Target: acyl-CoA thioester hydrolase from Fusobacteriota

Target sequence: MNKNCHTIDHRVYYNETDQMGRVYHSNYVIWMEKGRTEFIRTKKISYKSLEEDGIFLPVSDIDIKFLKAIEYDMEIKIKTILIDINRIKVKFRYEFYDKDMQILFGIGNTTNIFVDKDGIPKRVQKELMEKIRS

Starting minibinder: MLRLTFEKNGYKIYARIRPSPDNPSHVRIRFDFVPPKKGKLKKIMSLEMPPEDLDGVDRFIAVFLGRR

All structures and effects described here are model predictions, with no experimental test behind them.

The first design carries E48D. On the binder's fourth strand, E48 makes backbone hydrogen bonds with target I64 and F66 and rests against K65. The prediction for E48D: binding is up sharply. D48 keeps the same contacts, while binder V63 loses touch with target I30, so the contacts do not explain the gain. This design becomes the parent, the best so far and the base for further mutations.

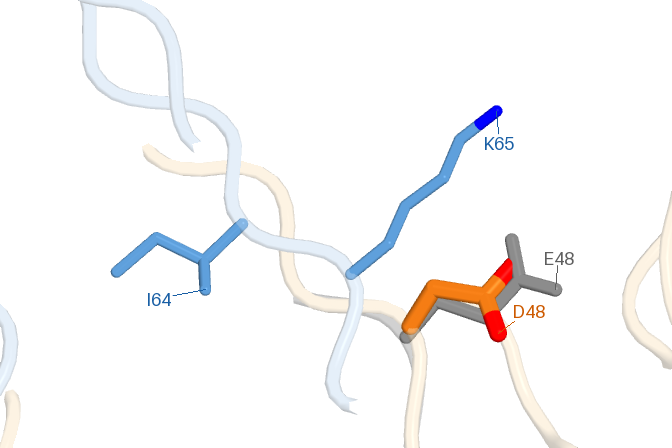
E48D beside target I64 and K65, with the old side chain gray, the new one orange and target residues blue. These views use one predicted model apiece and draw its polar contacts as dashes; the text follows the consensus of the predictions, so the two can differ.

F60I and V63T change the binder's helix. F60 lies against target H25, S26, V29, I64 and F66, and V63 against target S26 and V29. Introducing the pair greatly raises predicted affinity. I60 keeps only target H25, S26 and F66, T63 adds target I30, and binder L47 leaves target F66. A smaller residue at 60 may let the helix seat better, though neither mutation is tested alone. Both are carried forward.

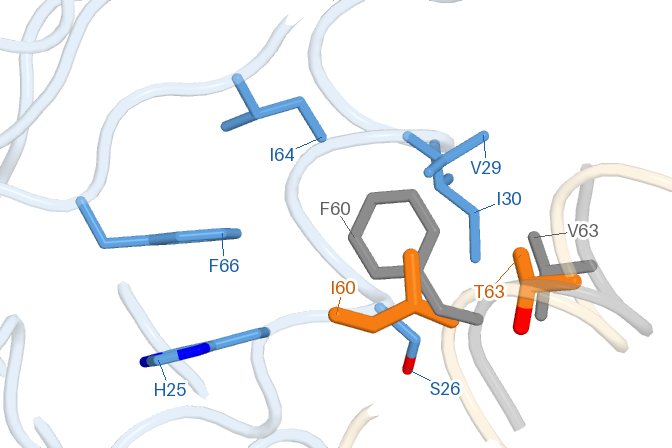
F60I and V63T with target H25, S26, V29, I30, I64 and F66.

S25K alters a binder loop residue with no stable target contact, and S46K a strand residue that pairs with the backbone of target I62 and I64 and touches D63. For this variant, predicted affinity stays about level with the parent. K25 finds no lasting partner, and K46 keeps the serine's contacts, probably because backbone pairing depends little on this side chain. The parent is unchanged.

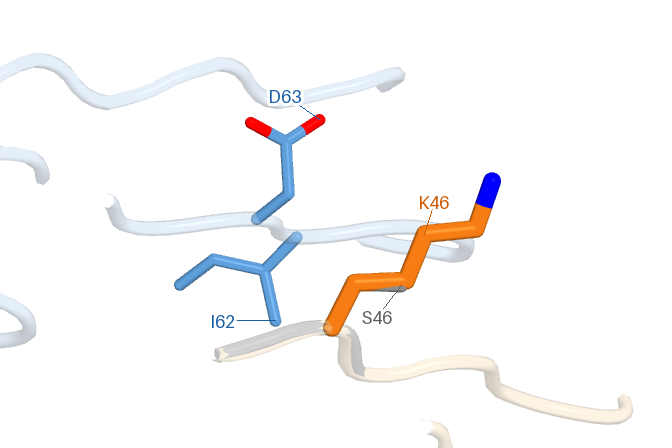
S46K beside target I62 and D63.

D53Q replaces a helix aspartate that, in the parent, forms a salt bridge with target R22 and leans on H25. The computed consequence is weakened binding. Q53 still meets H25, but the neutral amide loses the salt bridge, a plausible cost. Target F66 also trades its contact with binder I60 for one with L47. D53 stays.

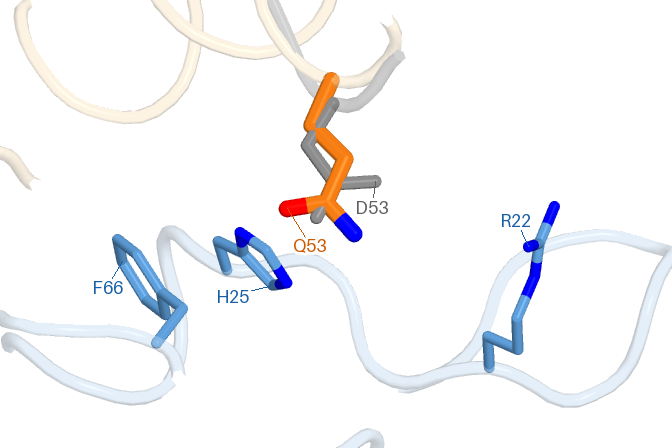
D53Q with target R22, H25 and F66.

The next design combines L41G, T63V and F64I. Binder L41 sits in a loop against target P58 and S60. On the helix, T63 meets target S26, V29 and I30, and F64 meets target V59 and I62. Introduce all three and what you get is a steep decline in predicted binding. The binder can no longer be placed reliably. Trimming the hydrophobic side chains at 41 and 64 may remove needed packing, but the three effects cannot be separated. None is kept.

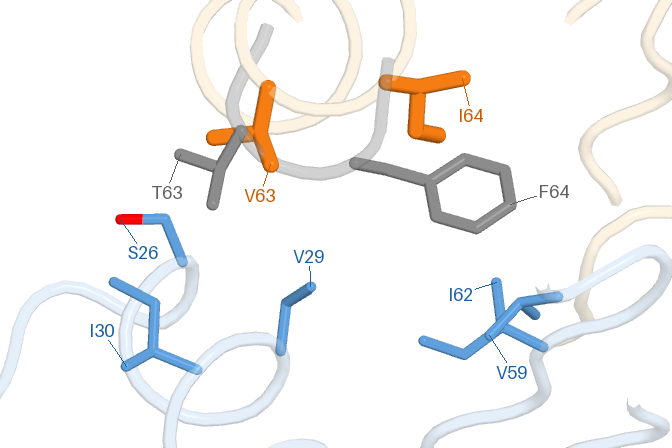
T63V and F64I laid onto the parent's pose, with target S26, V29, I30, V59 and I62.

S46I and L47G are neighbors on the pairing strand, where S46 runs along target I62, D63 and I64, and L47 presses on target I64. With both in place, binding drops, per the model. I46 preserves the serine's contacts, whereas G47 hardly reaches I64. Glycine is the likelier cause, since it removes a hydrophobic side chain and tends to loosen strands. The parent stands.

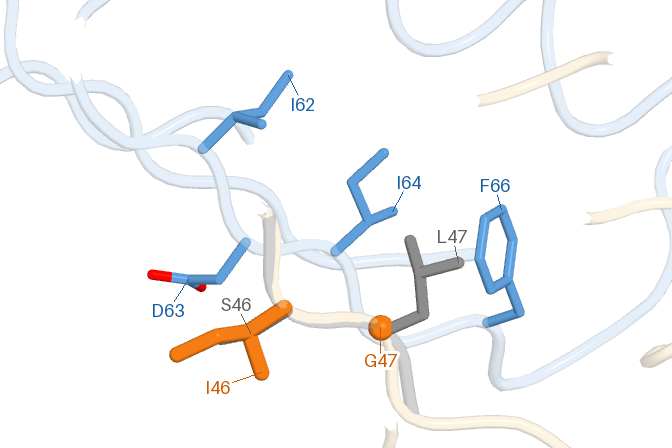
S46I and L47G with target I62, D63, I64 and F66.

L41R and F64H change the binder leucine that covers target P58 and S60 and the phenylalanine that covers target V59 and I62. The call for this pair: predicted binding is far down. No trustworthy bound arrangement emerges, so the new contacts are unknown. Charged or polar groups may be poorly suited to these largely nonpolar spots, although either mutation could be responsible. Both are dropped.

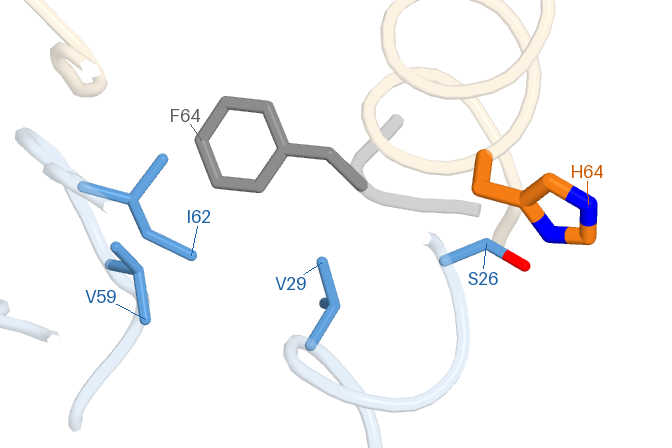
F64H laid onto the parent's pose, with target S26, V29, V59 and I62.

R59N and F64Y both fall on the helix, where R59 lies along target Y24 and S26, and F64 on target V59 and I62. Introducing them leaves modelled affinity about the same. Y64 retains the ring's packing and adds a hydrogen bond to the backbone of target S60. N59 only grazes target S26, and binder T63 loses that residue. A gain and a loss may cancel, or both mutations may be neutral. Neither is adopted.

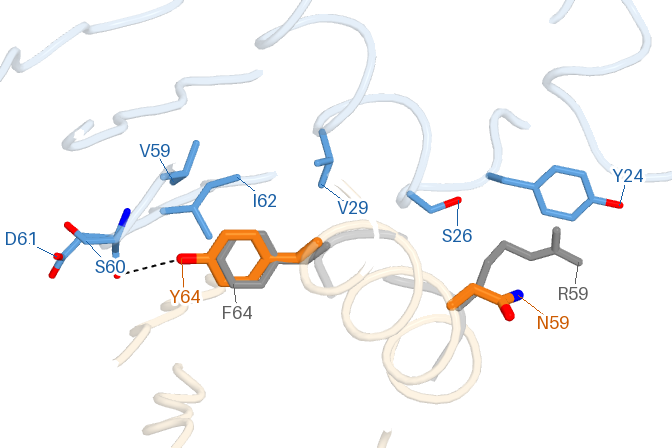
F64Y and R59N with target Y24, S26, V29, V59, S60, D61 and I62.

R16E, K42P and S46K come together. Binder R16, on the second strand, has no persistent target contact, loop residue K42 brushes target S60, and S46 lies along target I62 to I64. For this design, expected affinity stays near the parent's. The contacts are likewise unchanged, which suggests that the side chains at 16 and 42 contribute little to the interface. The parent is retained.

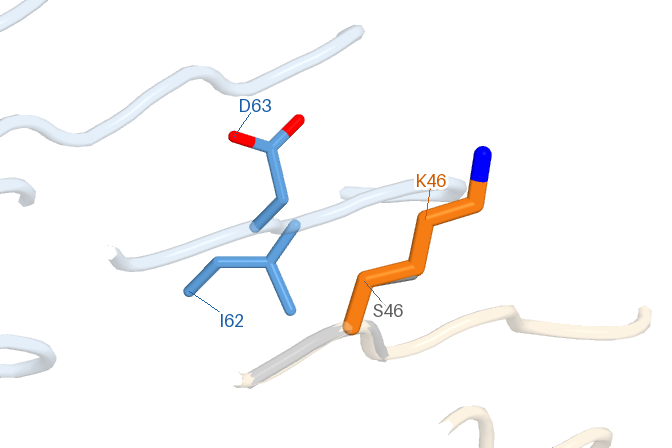
S46K, from the triple mutant, with target I62 and D63.

M49R replaces a methionine on the pairing strand that rests on target F66. The predicted consequence is weaker binding. R49 still touches F66 and also reaches target H25, while F66 loses binder I60 and gains L47. The extra contact may not repay the cost of partly burying a charge beside an aromatic ring. M49 remains.

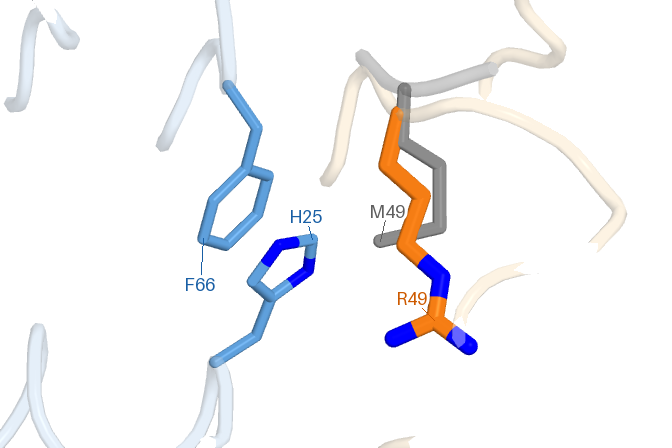
M49R with target H25 and F66.

R16E and S46K now appear without the proline. Binder R16 holds no target residue steadily, and S46 pairs with target I62 and I64 beside D63. Make these two changes and the model gives no real shift in binding. E16 gains no partner and K46 mirrors the serine's contacts, again suggesting tolerant positions. The design is set aside.

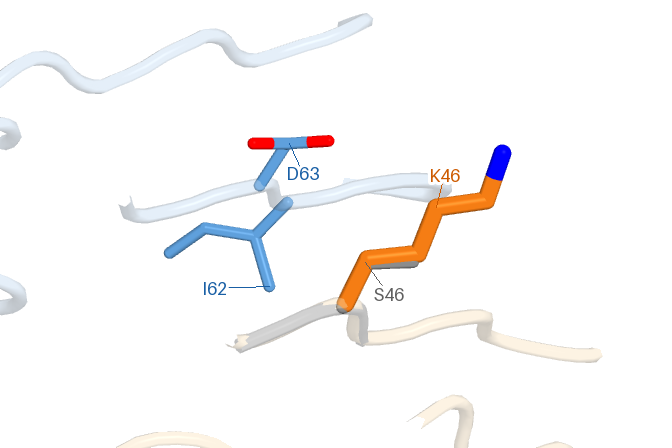
S46K, from the double mutant, with target I62 and D63.

I44Y and M45F sit early in the pairing strand. I44 makes backbone hydrogen bonds with target S60 and I62 and touches D61, while M45 leans on target I62. With this pair, binding drops steeply, per the model, and the binder's placement becomes uncertain. Adjacent aromatic rings may be too bulky to let the strands meet, though one alone might do the damage. Neither is carried forward.

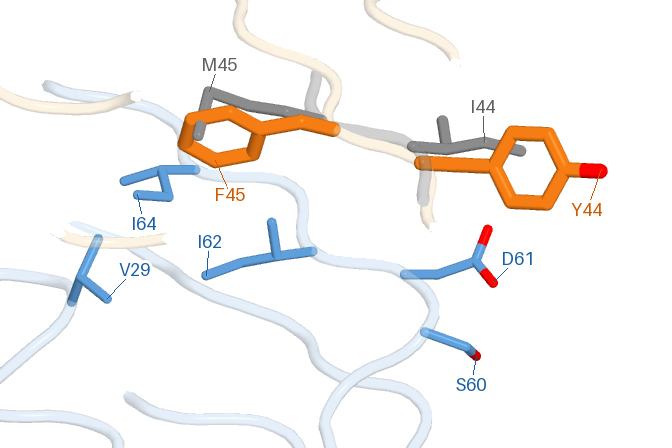
I44Y and M45F laid onto the parent's pose, with target V29, S60, D61, I62 and I64.

S46K is then made alone, at the serine that pairs with target I62 and I64 and touches D63. The call for S46K: predicted binding is flat. The lysine keeps those contacts but forms no salt bridge with D63, which may be why the added charge brings nothing. The parent does not change.

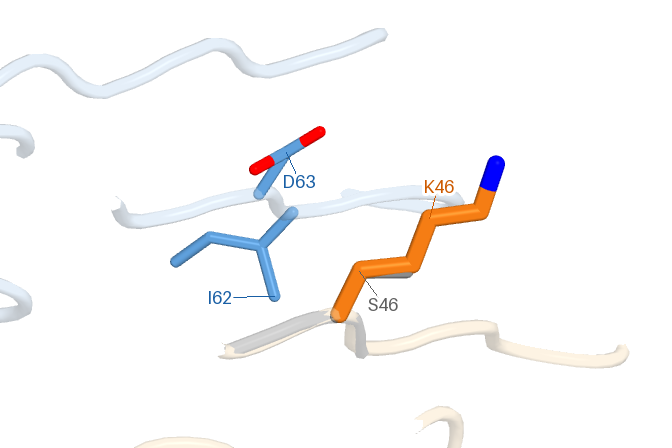
S46K alone, with target I62 and D63.

L47W enlarges the strand leucine that sits on target I64. Introducing it lowers computed affinity. W47 touches target H25, Y28, V29 and I64, and both it and binder D53 hydrogen-bond to H25. However, target F66 loses binder M49 and I60 and meets H26 and P50 instead, while binder R28 moves away from target K65. The large ring seems to win its contacts by displacing a better arrangement around F66. L47 is kept.

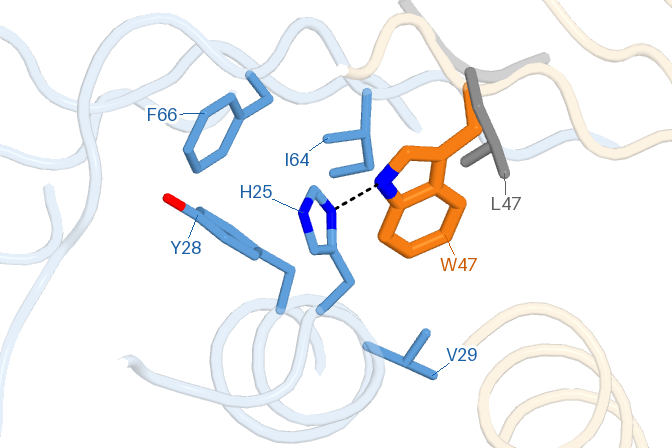
L47W with target H25, Y28, V29, I64 and F66.

L41M, S46K and P50L span the pairing strand and its flanking loops. L41 touches target P58 and S60, S46 runs along target I62 to I64, and P50 just grazes target F66. For this variant, predicted affinity rises above the parent's. M41 keeps the leucine's contacts and extends to target I113, K46 matches the serine, and L50 has no stable contact. Binder R28 also no longer sits near the like charge of target K65. Since S46K alone is neutral, methionine's reach or a freer loop at 50 may explain the gain, but neither is isolated. This becomes the parent.

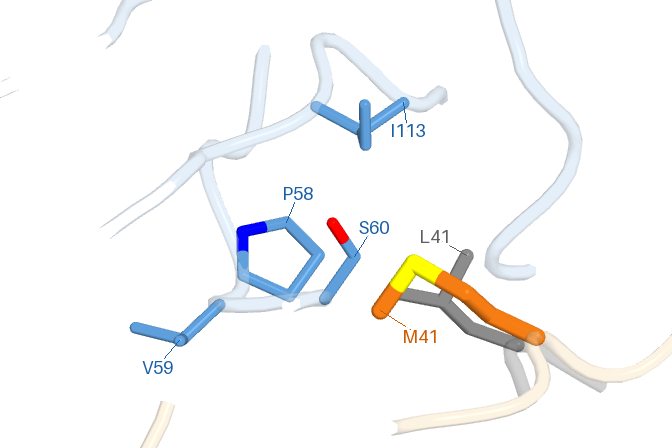
L41M with target P58, V59, S60 and I113.

D53I replaces the helix aspartate, which in this parent rests against target H25. The modelled consequence is greatly weakened binding. I53 still touches H25, so the contacts leave the loss unexplained. Taken with D53Q, it suggests that this spot prefers a small, negatively charged side chain. The mutation is discarded.

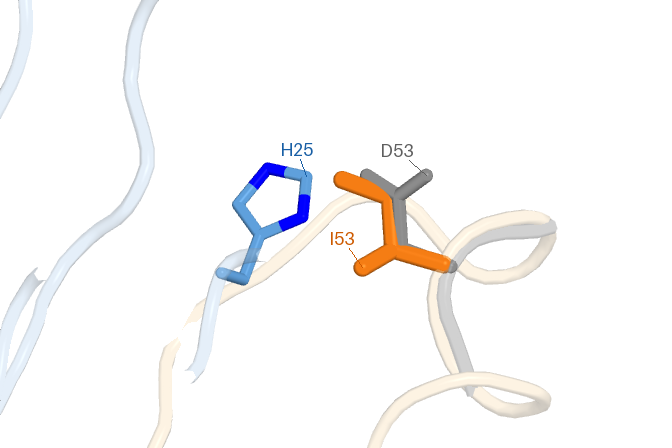
D53I beside target H25.

The best design overall carries L41M, S46K, E48D, P50L, F60I and V63T, and is predicted to bind far better than the start, with a confidently modelled interface.

Final sequence: MLRLTFEKNGYKIYARIRPSPDNPSHVRIRFDFVPPKKGKMKKIMKLDMLPEDLDGVDRIIATFLGRR

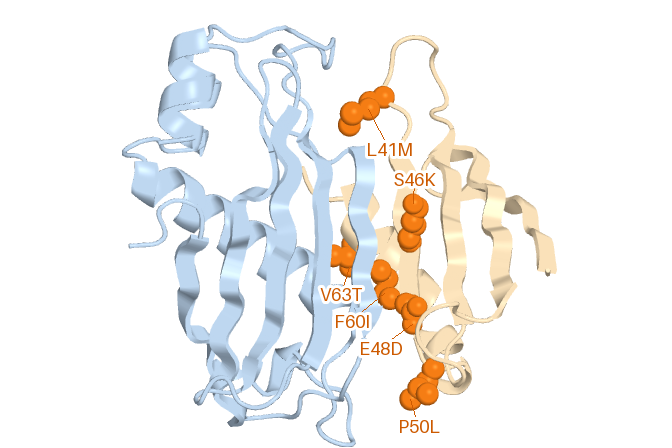
The final complex, with the target pale blue, the binder pale orange and side chains that differ from the start as orange spheres.

The predictions favor a binder that pairs a strand with target S60 to F66 through the backbone of binder positions 44, 46 and 48. Aspartate is strongly preferred to glutamate at 48, while 46 accepts serine or lysine. Hydrophobic binder side chains flank this pairing: M41 on target P58 and I113, M45 on target I62, L47 on target I64 and M49 on target F66.

On the binder's helix, the favored set is aspartate at 53, isoleucine at 60 together with threonine at 63, and phenylalanine at 64, where tyrosine appears tolerable. Binder D22, R28, R67 and R68 form salt bridges with target K65, D63, E33 and E51 respectively, though no mutation probes their worth.

The predictions argue against glutamine or isoleucine at binder position 53, arginine at 49 and tryptophan at 47. On the evidence of combined mutations only, they also disfavor glycine at 47, shrinking 41 and 64 or making them polar, and aromatic rings at both 44 and 45. Beside the paired strands, they favor side chains that fit the existing packing over those that simply touch more of the target.